A serine at the start of a short helix marked this site on the target, a carrier domain-containing protein from Morganellaceae. Beside it lay a hydrophobic patch with a charged rim. All structures here were computed, and every statement about binding came from a prediction of the interface rather than a measurement.

Target sequence: MKDLETIAKEIREFIENNISVFDDEIELLDDTNIFTSGLVNSLFAMRLLCFIEEKCAVTIPDEYIERENFVSINAMLELINKIRG

Starting minibinder: MPNQEEMLAMVKEAQQKIFDVIKAQRRLKRSGKPVSRENAEEIGRRLTIVFNKAEELLALVKANDPEAFMKVYPEANEGFAALFDMLDRLAN

The predicted pose of the binder on its target:
């Protein structure tokens, strides 16, 4: 089972590789809202869900598939903790 | 006409509908029911359209353009509802 620091790094790299805006002034912090900021497009949500399930070897319950659980790196780490714990 | 705060709230609602569609697509996949090539292509086309409209809405909030926003918003809502219903029907 991967530690959260490693998971955070992998999620960050995945988001950075899929940035859809060309505004270099938007920084990806752990609390940055990736959807309202426009850093990624809406289709990315589907890829992000699959990425987390694959990298963390979890199945996210449907009740947790809500916008607020995927808006930031920190939100996703809290989600992963909830699923694993 | 909605103000910028109201438009942002409407975008957040539209973004939640993206996750509702994702859940519907996952239910269809888990159902094991066969999906024809024609239906799979239509799902993909509708997904692209509604997700692009959601991004357009966000851009229009940032531009503070409620007239353009209100032209796109009903179309996005109708597209999400129709896509969700299609996915739900195919899964059941």
């Amino acid at each position: 089972m991967k530690d959260l620091e490693t998971i955070a790094k992998e999620i960050r790299e995945f988001i950075e590789n899929n940035i859809s805006v060309f505004d270099d002034e938007i920084e990806l912090l752990d609390d940055t809202n990736i959807f309202t900021s426009g850093l990624v497009n809406s289709l990315f949500a589907m890829r992000l869900l699959c990425f987390i399930e694959e990298k963390c070897a979890v199945t996210i319950p449907d009740e947790y598939i809500e916008r607020e659980n995927f808006v930031s790196i920190n939100a996703m780490l809290e989600l992963i903790n909830k699923i694993r714990g | 006409m909605p103000n910028q705060e109201e438009m942002l709230a409407m975008v957040k609602e539209a973004q939640q509908k993206i996750f509702d569609v994702i859940k519907a697509q996952r239910r269809l996949k888990r159902s094991g029911k066969p999906v024809s090539r024609e239906n799979a292509e239509e799902i993909g086309r509708r997904l692209t359209i509604v997700f692009n409209k959601a991004e357009e809405l966000l851009a229009l909030v940032k531009a503070n353009d409620p007239e353009a926003f209100m032209k796109v918003y009903p179309e996005a809502n109708e597209g999400f509802a129709a896509l969700f219903d299609m996915l739900d029907r195919l899964a059941n």

The 92-residue binder met the target with its first two helices. Each design carried substitutions in the parent, meaning the best binder up to that point.

The first design combined R26→Q in helix 1 with F51→M in helix 2. Binder R26 had formed salt bridges to target E53 and D62, hydrogen-bonded to the I60 backbone and touched L49 and I65; F51 had covered target S42, L43 and M46. Under these substitutions, predicted affinity fell. Q26 kept only target I65, and M51 lost target M46. Either loss could have mattered, although binder R27 and R30 took over the polar contacts.

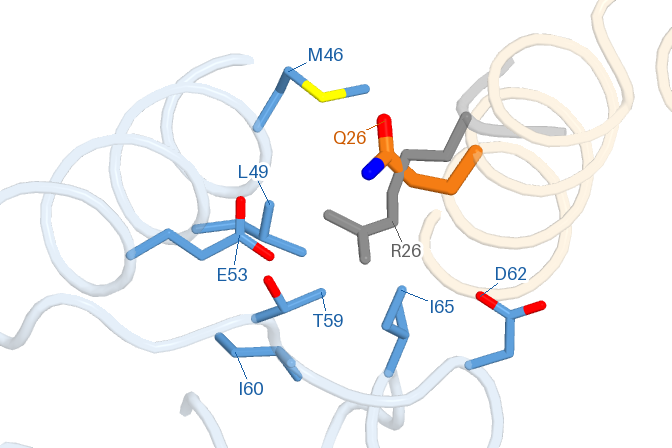
R26→Q near target E53, I60 and D62, with the old side chain gray, the new one orange and target residues blue. Dashes in these pictures mark polar contacts in a single prediction; some don't hold up in repeat predictions, and the text doesn't count them.

The next design replaced the same salt-bridging arginine and packed ring through R26→A and F51→M. It was predicted to associate less readily than the parent. A26 only grazed target D62 and I65, and M51 kept just target L43, suggesting thinner contact at both positions.

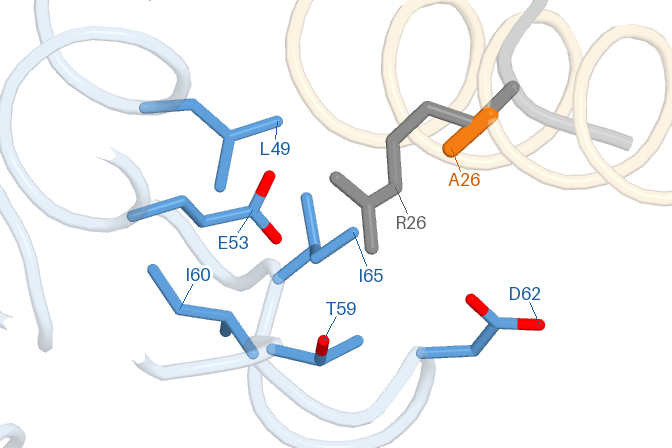
R26→A near target E53, D62 and I65.

In helix 1, K12→E and I18→V changed residues that had rested against target R67 and S42, respectively. Predicted binding improved, and this design became the parent. E12 touched target T36 and R67, while V18 made little contact. Removing a positive charge beside arginine seemed helpful, but no salt bridge appeared, and the contacts left the gain unexplained.

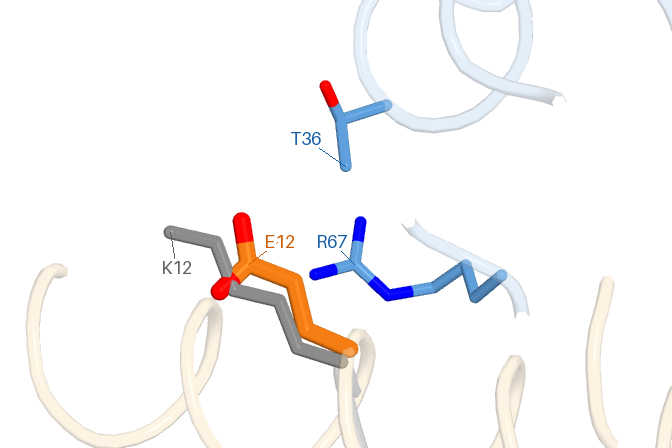
K12→E beside target T36 and R67.

L8→I altered a helix 1 contact with target T36, while F51→T removed the ring lying on target L43 and M46. The pair appeared to have little effect on modelled binding. I8 scarcely reached the target, and T51 met target S42 and L43. Binder L47 settled onto target L43 and M46, perhaps compensating for the ring.

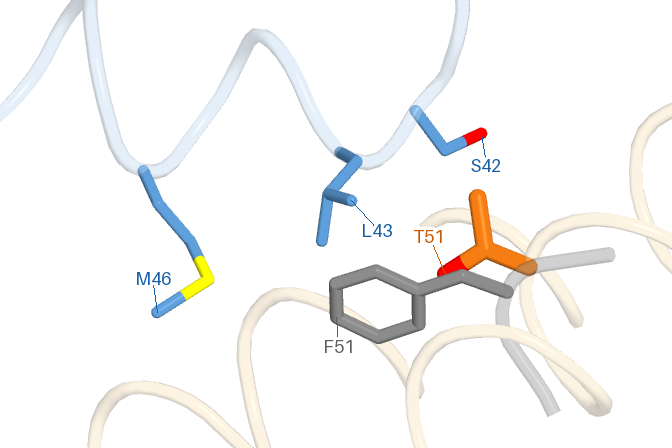
F51→T beside target S42, L43 and M46.

L8→V shortened the same leucine, and K23→L replaced a helix 1 lysine that had contacted target D62 and I65 and paired with E66. The computed hold on the target loosened. V8 lost steady contact, while L23 kept its packing but gave up the salt bridge and a hydrogen bond to the target I65 backbone. Neither substitution could be blamed alone.

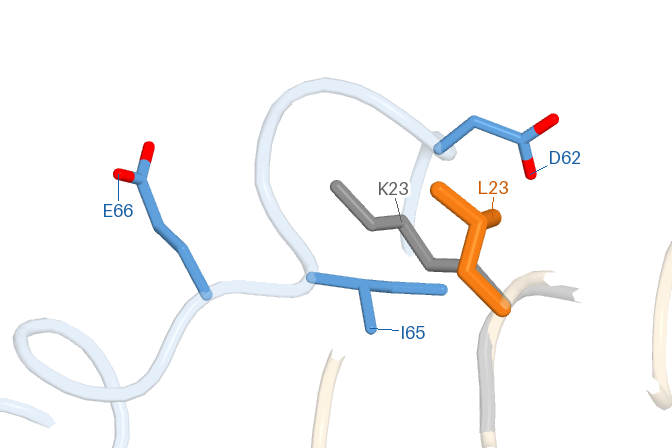
K23→L beside target D62, I65 and E66.

F19→Y and I22→D changed the middle of helix 1. F19 had nestled among target F35, A45, I65, E66, R67 and F70, and I22 against target A45 and M46. Predicted affinity dropped sharply, and no reliable bound arrangement emerged. Burying a hydroxyl and a carboxylate on this largely nonpolar surface was probably costly.

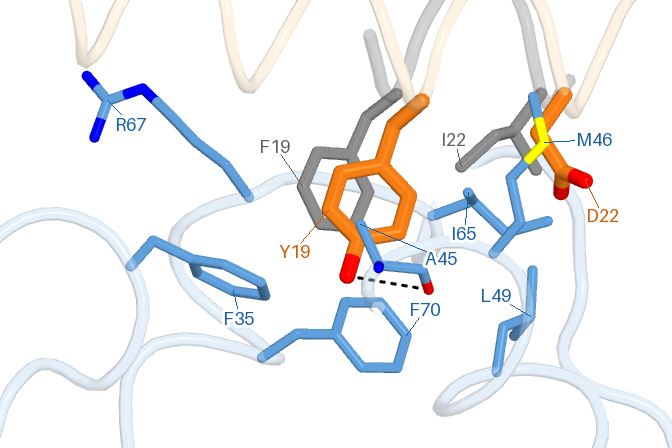
F19→Y and I22→D among target F35, A45, M46 and F70.

F19→H and R26→H placed histidines in that hydrophobic pocket and at the salt bridges to target E53 and D62. The variant was expected to associate far less readily than the parent and could not be placed with confidence. Histidine, more polar than phenylalanine and mostly uncharged, plausibly reproduced neither role.

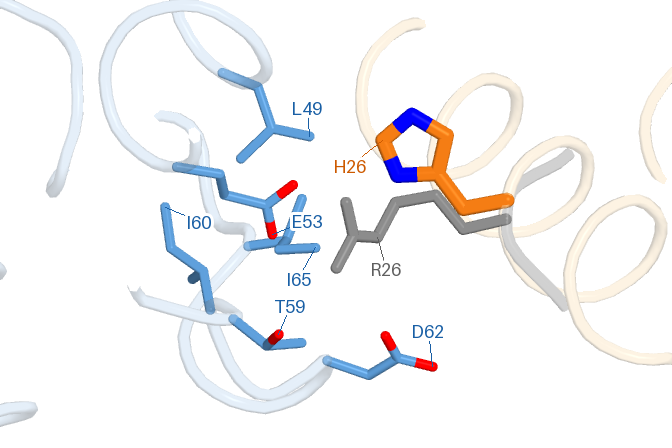
R26→H, overlaid on the parent's pose, near target E53, I60 and D62.

K23→A removed the lysine paired with target E66, and E55→N replaced a helix 2 glutamate that had touched target N41 and hydrogen-bonded to the S42 side chain and backbone. Predicted binding held roughly steady. N55 preserved those contacts, and A23 still touched target I65. The salt bridge seemed dispensable here, perhaps because binder D20 also no longer sat near the like-charged target E66.

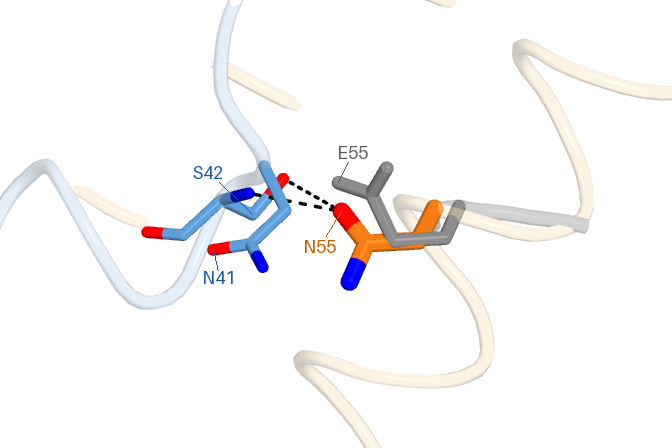
E55→N beside target N41 and S42.

The same partners of target E66 and S42 then underwent K23→E and E55→L. The pair appeared to impair modelled binding severely, leaving the binder's position uncertain. E23 probably faced repulsion from target D62 and E66, and a leucine side chain could not hydrogen-bond to the serine.

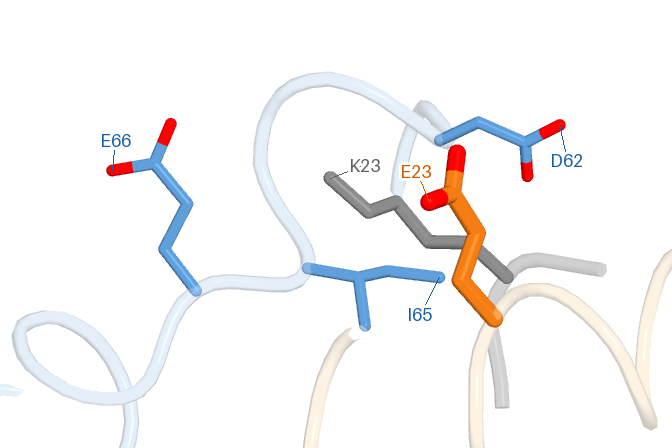
K23→E near target D62, I65 and E66.

V18→I restored isoleucine where valine had only brushed target S42 and A45, and E55→D shortened the acid bonded to that serine. The predicted hold tightened greatly, and this design became the parent. I18 and D55 both pressed against target S42, with the hydrogen bonds intact. Binder Q15 also gained target F35, and binder L47 gained target M46. The shorter acid may have let the helices seat more closely, though its effect was not isolated.

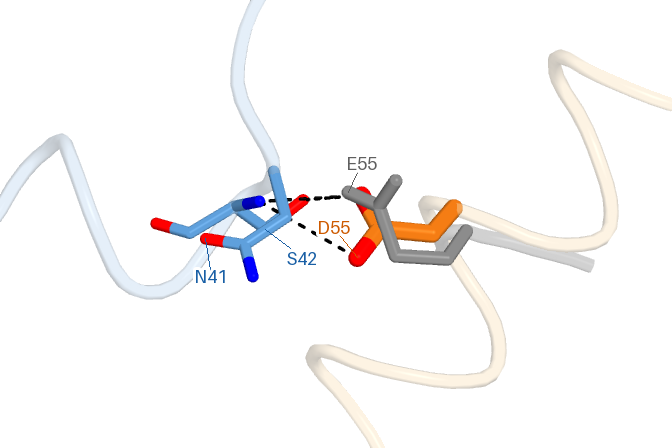
E55→D beside target N41 and S42.

D55→N neutralized that acid, while K62→H replaced a helix 2 lysine bonded to the backbone of target T36 and S37. Computed affinity fell steeply. N55 kept its hydrogen bonds but no longer packed against target S42, and H62 lost target S37. A charged acceptor may have suited the serine's backbone NH better at this short reach, even though asparagine had earlier matched the longer glutamate.

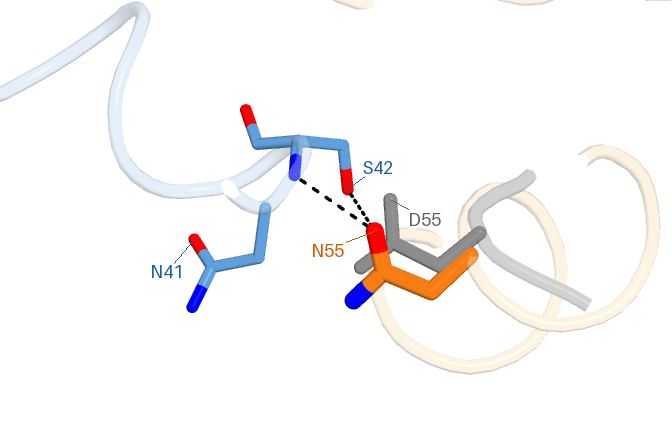
D55→N beside target N41 and S42.

E12→K reversed the charge next to target T36 and R67, and R46→L changed a helix 2 residue without lasting target contact. The variant was predicted to associate about as readily as the parent. K12 kept both neighbors and L46 stayed clear, suggesting that charge at position 12 mattered little in this parent.

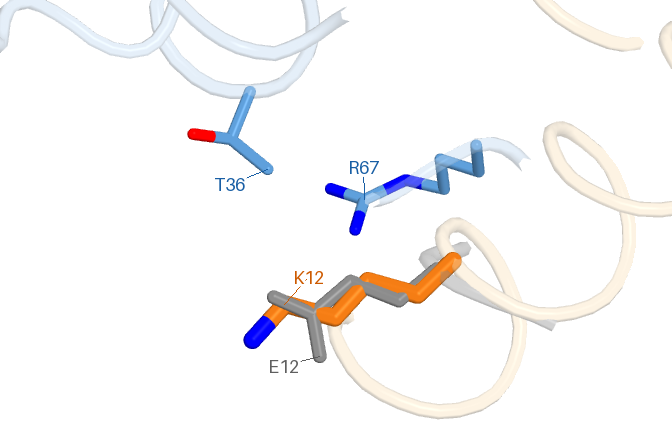
E12→K beside target T36 and R67.

E12→K was then paired with M86→L, in helix 3 away from the interface. Modelled binding again held about steady. K12 touched target T36 and R67 as glutamate had, and L86 made no stable contact, supporting the same reading.

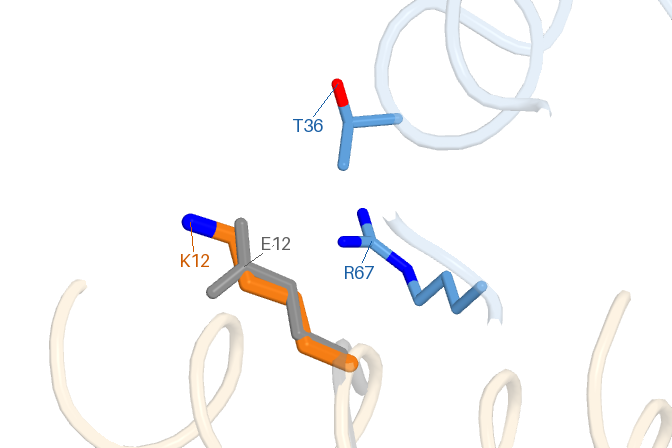
E12→K with target T36 and R67 alongside.

R26→V removed the arginine contacting target E53, I60 and I65, and K62→H replaced the lysine bonded to target T36 and S37. Together they appeared to leave predicted binding essentially unaffected. V26 kept target I65, while H62 kept target T36 and met target F22. Binder R27 and R30 formed salt bridges to target D62 and E53, possibly compensating, though similar bridges had not rescued the R26→Q design. Tolerance of H62 here pointed toward D55→N as the likelier cause of that earlier steep fall.

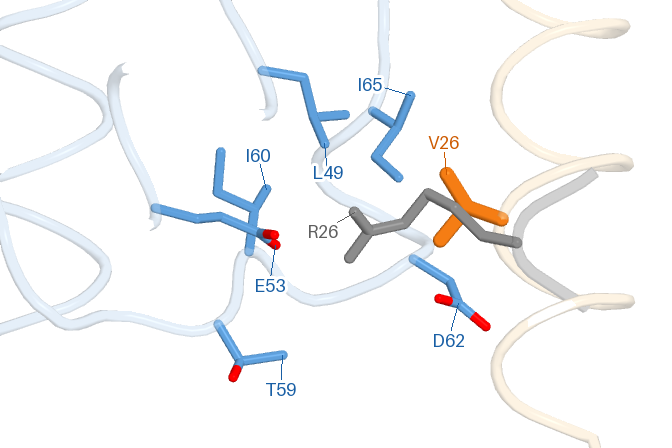
R26→V near target E53, D62 and I65.

F19→V shrank the residue in the pocket around target F35 and F70, and R26→K exchanged the cation paired with target E53. The computed hold loosened drastically, with no dependable model of the complex. Since lysine conserved the charge, an underfilled pocket was the likelier explanation.

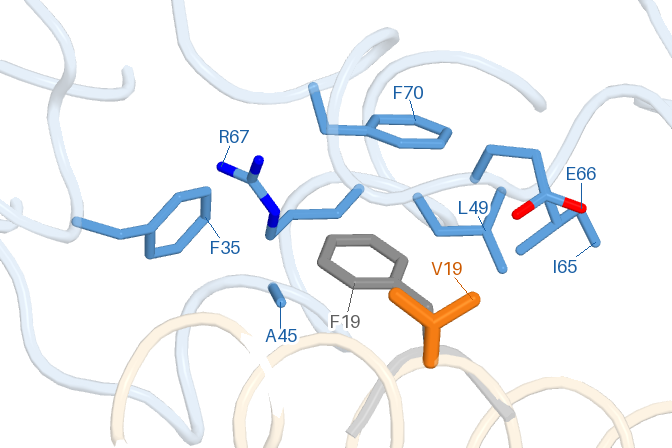
F19→V among target F35, A45, I65 and F70.

Q15→N shortened a helix 1 residue that had bonded to the target F35 backbone and lain against F35 and R67. It came with A54→S in helix 2, where alanine had skimmed target S42. Predicted affinity declined sharply. N15 retained only target R67, S54 remained marginal, and several helix 2 contacts disappeared. The shorter amide probably could not reach the backbone, though serine may have contributed.

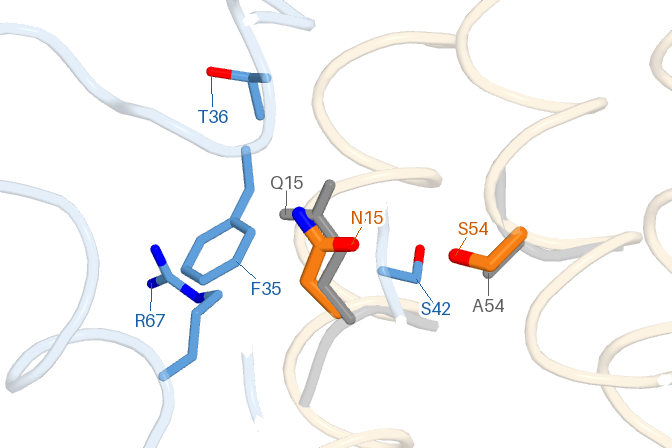
Q15→N and A54→S near target F35, S42 and R67.

I22→G removed the side chain covering target A45 and M46, alongside R26→K at the contact with target E53, I60 and I65. The variant was expected to associate less readily than the parent. G22 hardly reached target M46, and K26 kept the salt bridge but lost the backbone hydrogen bond. Lost packing and glycine's low helix propensity were plausible causes.

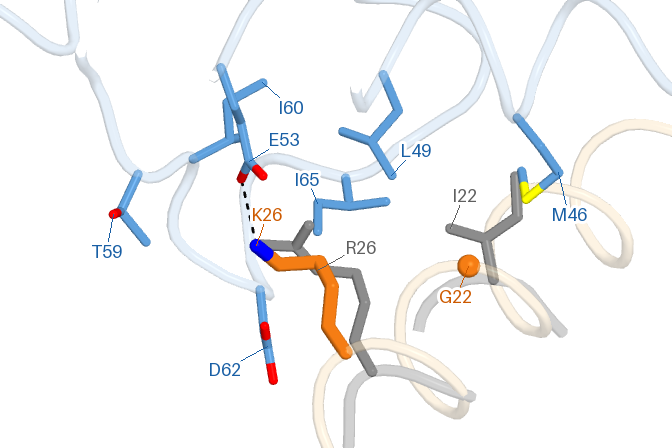
I22→G and R26→K near target M46, E53 and I65.

Q16→L replaced a helix 1 glutamine bonded to the target R67 backbone, while F19→V took the ring from the hydrophobic pocket. Predicted binding deteriorated greatly, and the binder had no trustworthy placement. This matched the other designs lacking F19, although each carried a second substitution.

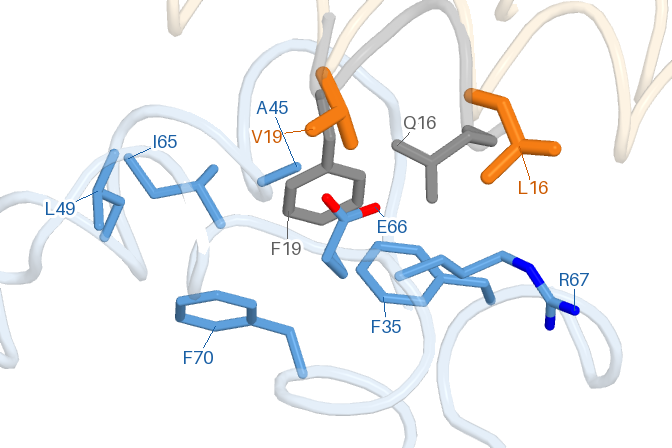
Q16→L and F19→V near target F35, R67 and F70.

The best design overall was the one made by V18→I and E55→D. It differed from the start only by K12→E and E55→D and was predicted to bind far better.

Final sequence: MPNQEEMLAMVEEAQQKIFDVIKAQRRLKRSGKPVSRENAEEIGRRLTIVFNKADELLALVKANDPEAFMKVYPEANEGFAALFDMLDRLAN

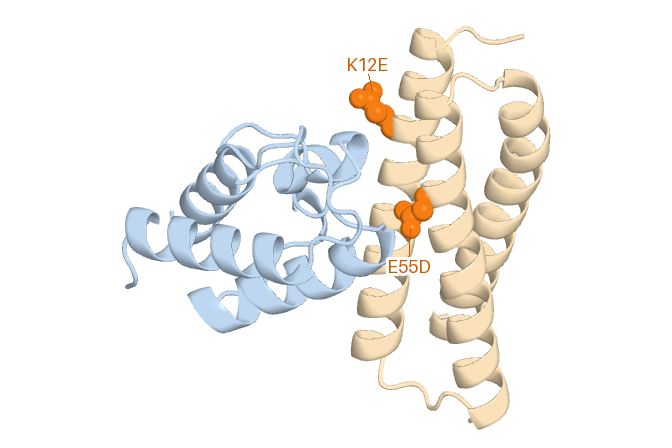
The final complex, with the target pale blue, the binder pale orange and the K12→E and E55→D side chains as orange spheres.

The predictions favored a hydrophobic center on binder helix 1: phenylalanine at 19 in the pocket lined by target F35, A45, L49, I65 and F70, and isoleucine at 22 over target A45 and M46. Around it they favored polar groups of suitable length, with glutamine at 15 reaching the target F35 backbone and aspartate at 55 engaging target S42, alongside isoleucine at 18. Arginines near binder positions 26 to 30 complemented target E53 and D62, although R26 itself could be replaced in one setting. Binder positions 12, 23, 51 and 62 also accepted certain substitutions. Judged from paired substitutions, the changes to avoid were a smaller or more polar residue at 19 or 22, a shorter amide at 15, an acid at 23 facing the target's acidic rim, and an uncharged replacement for aspartate at 55.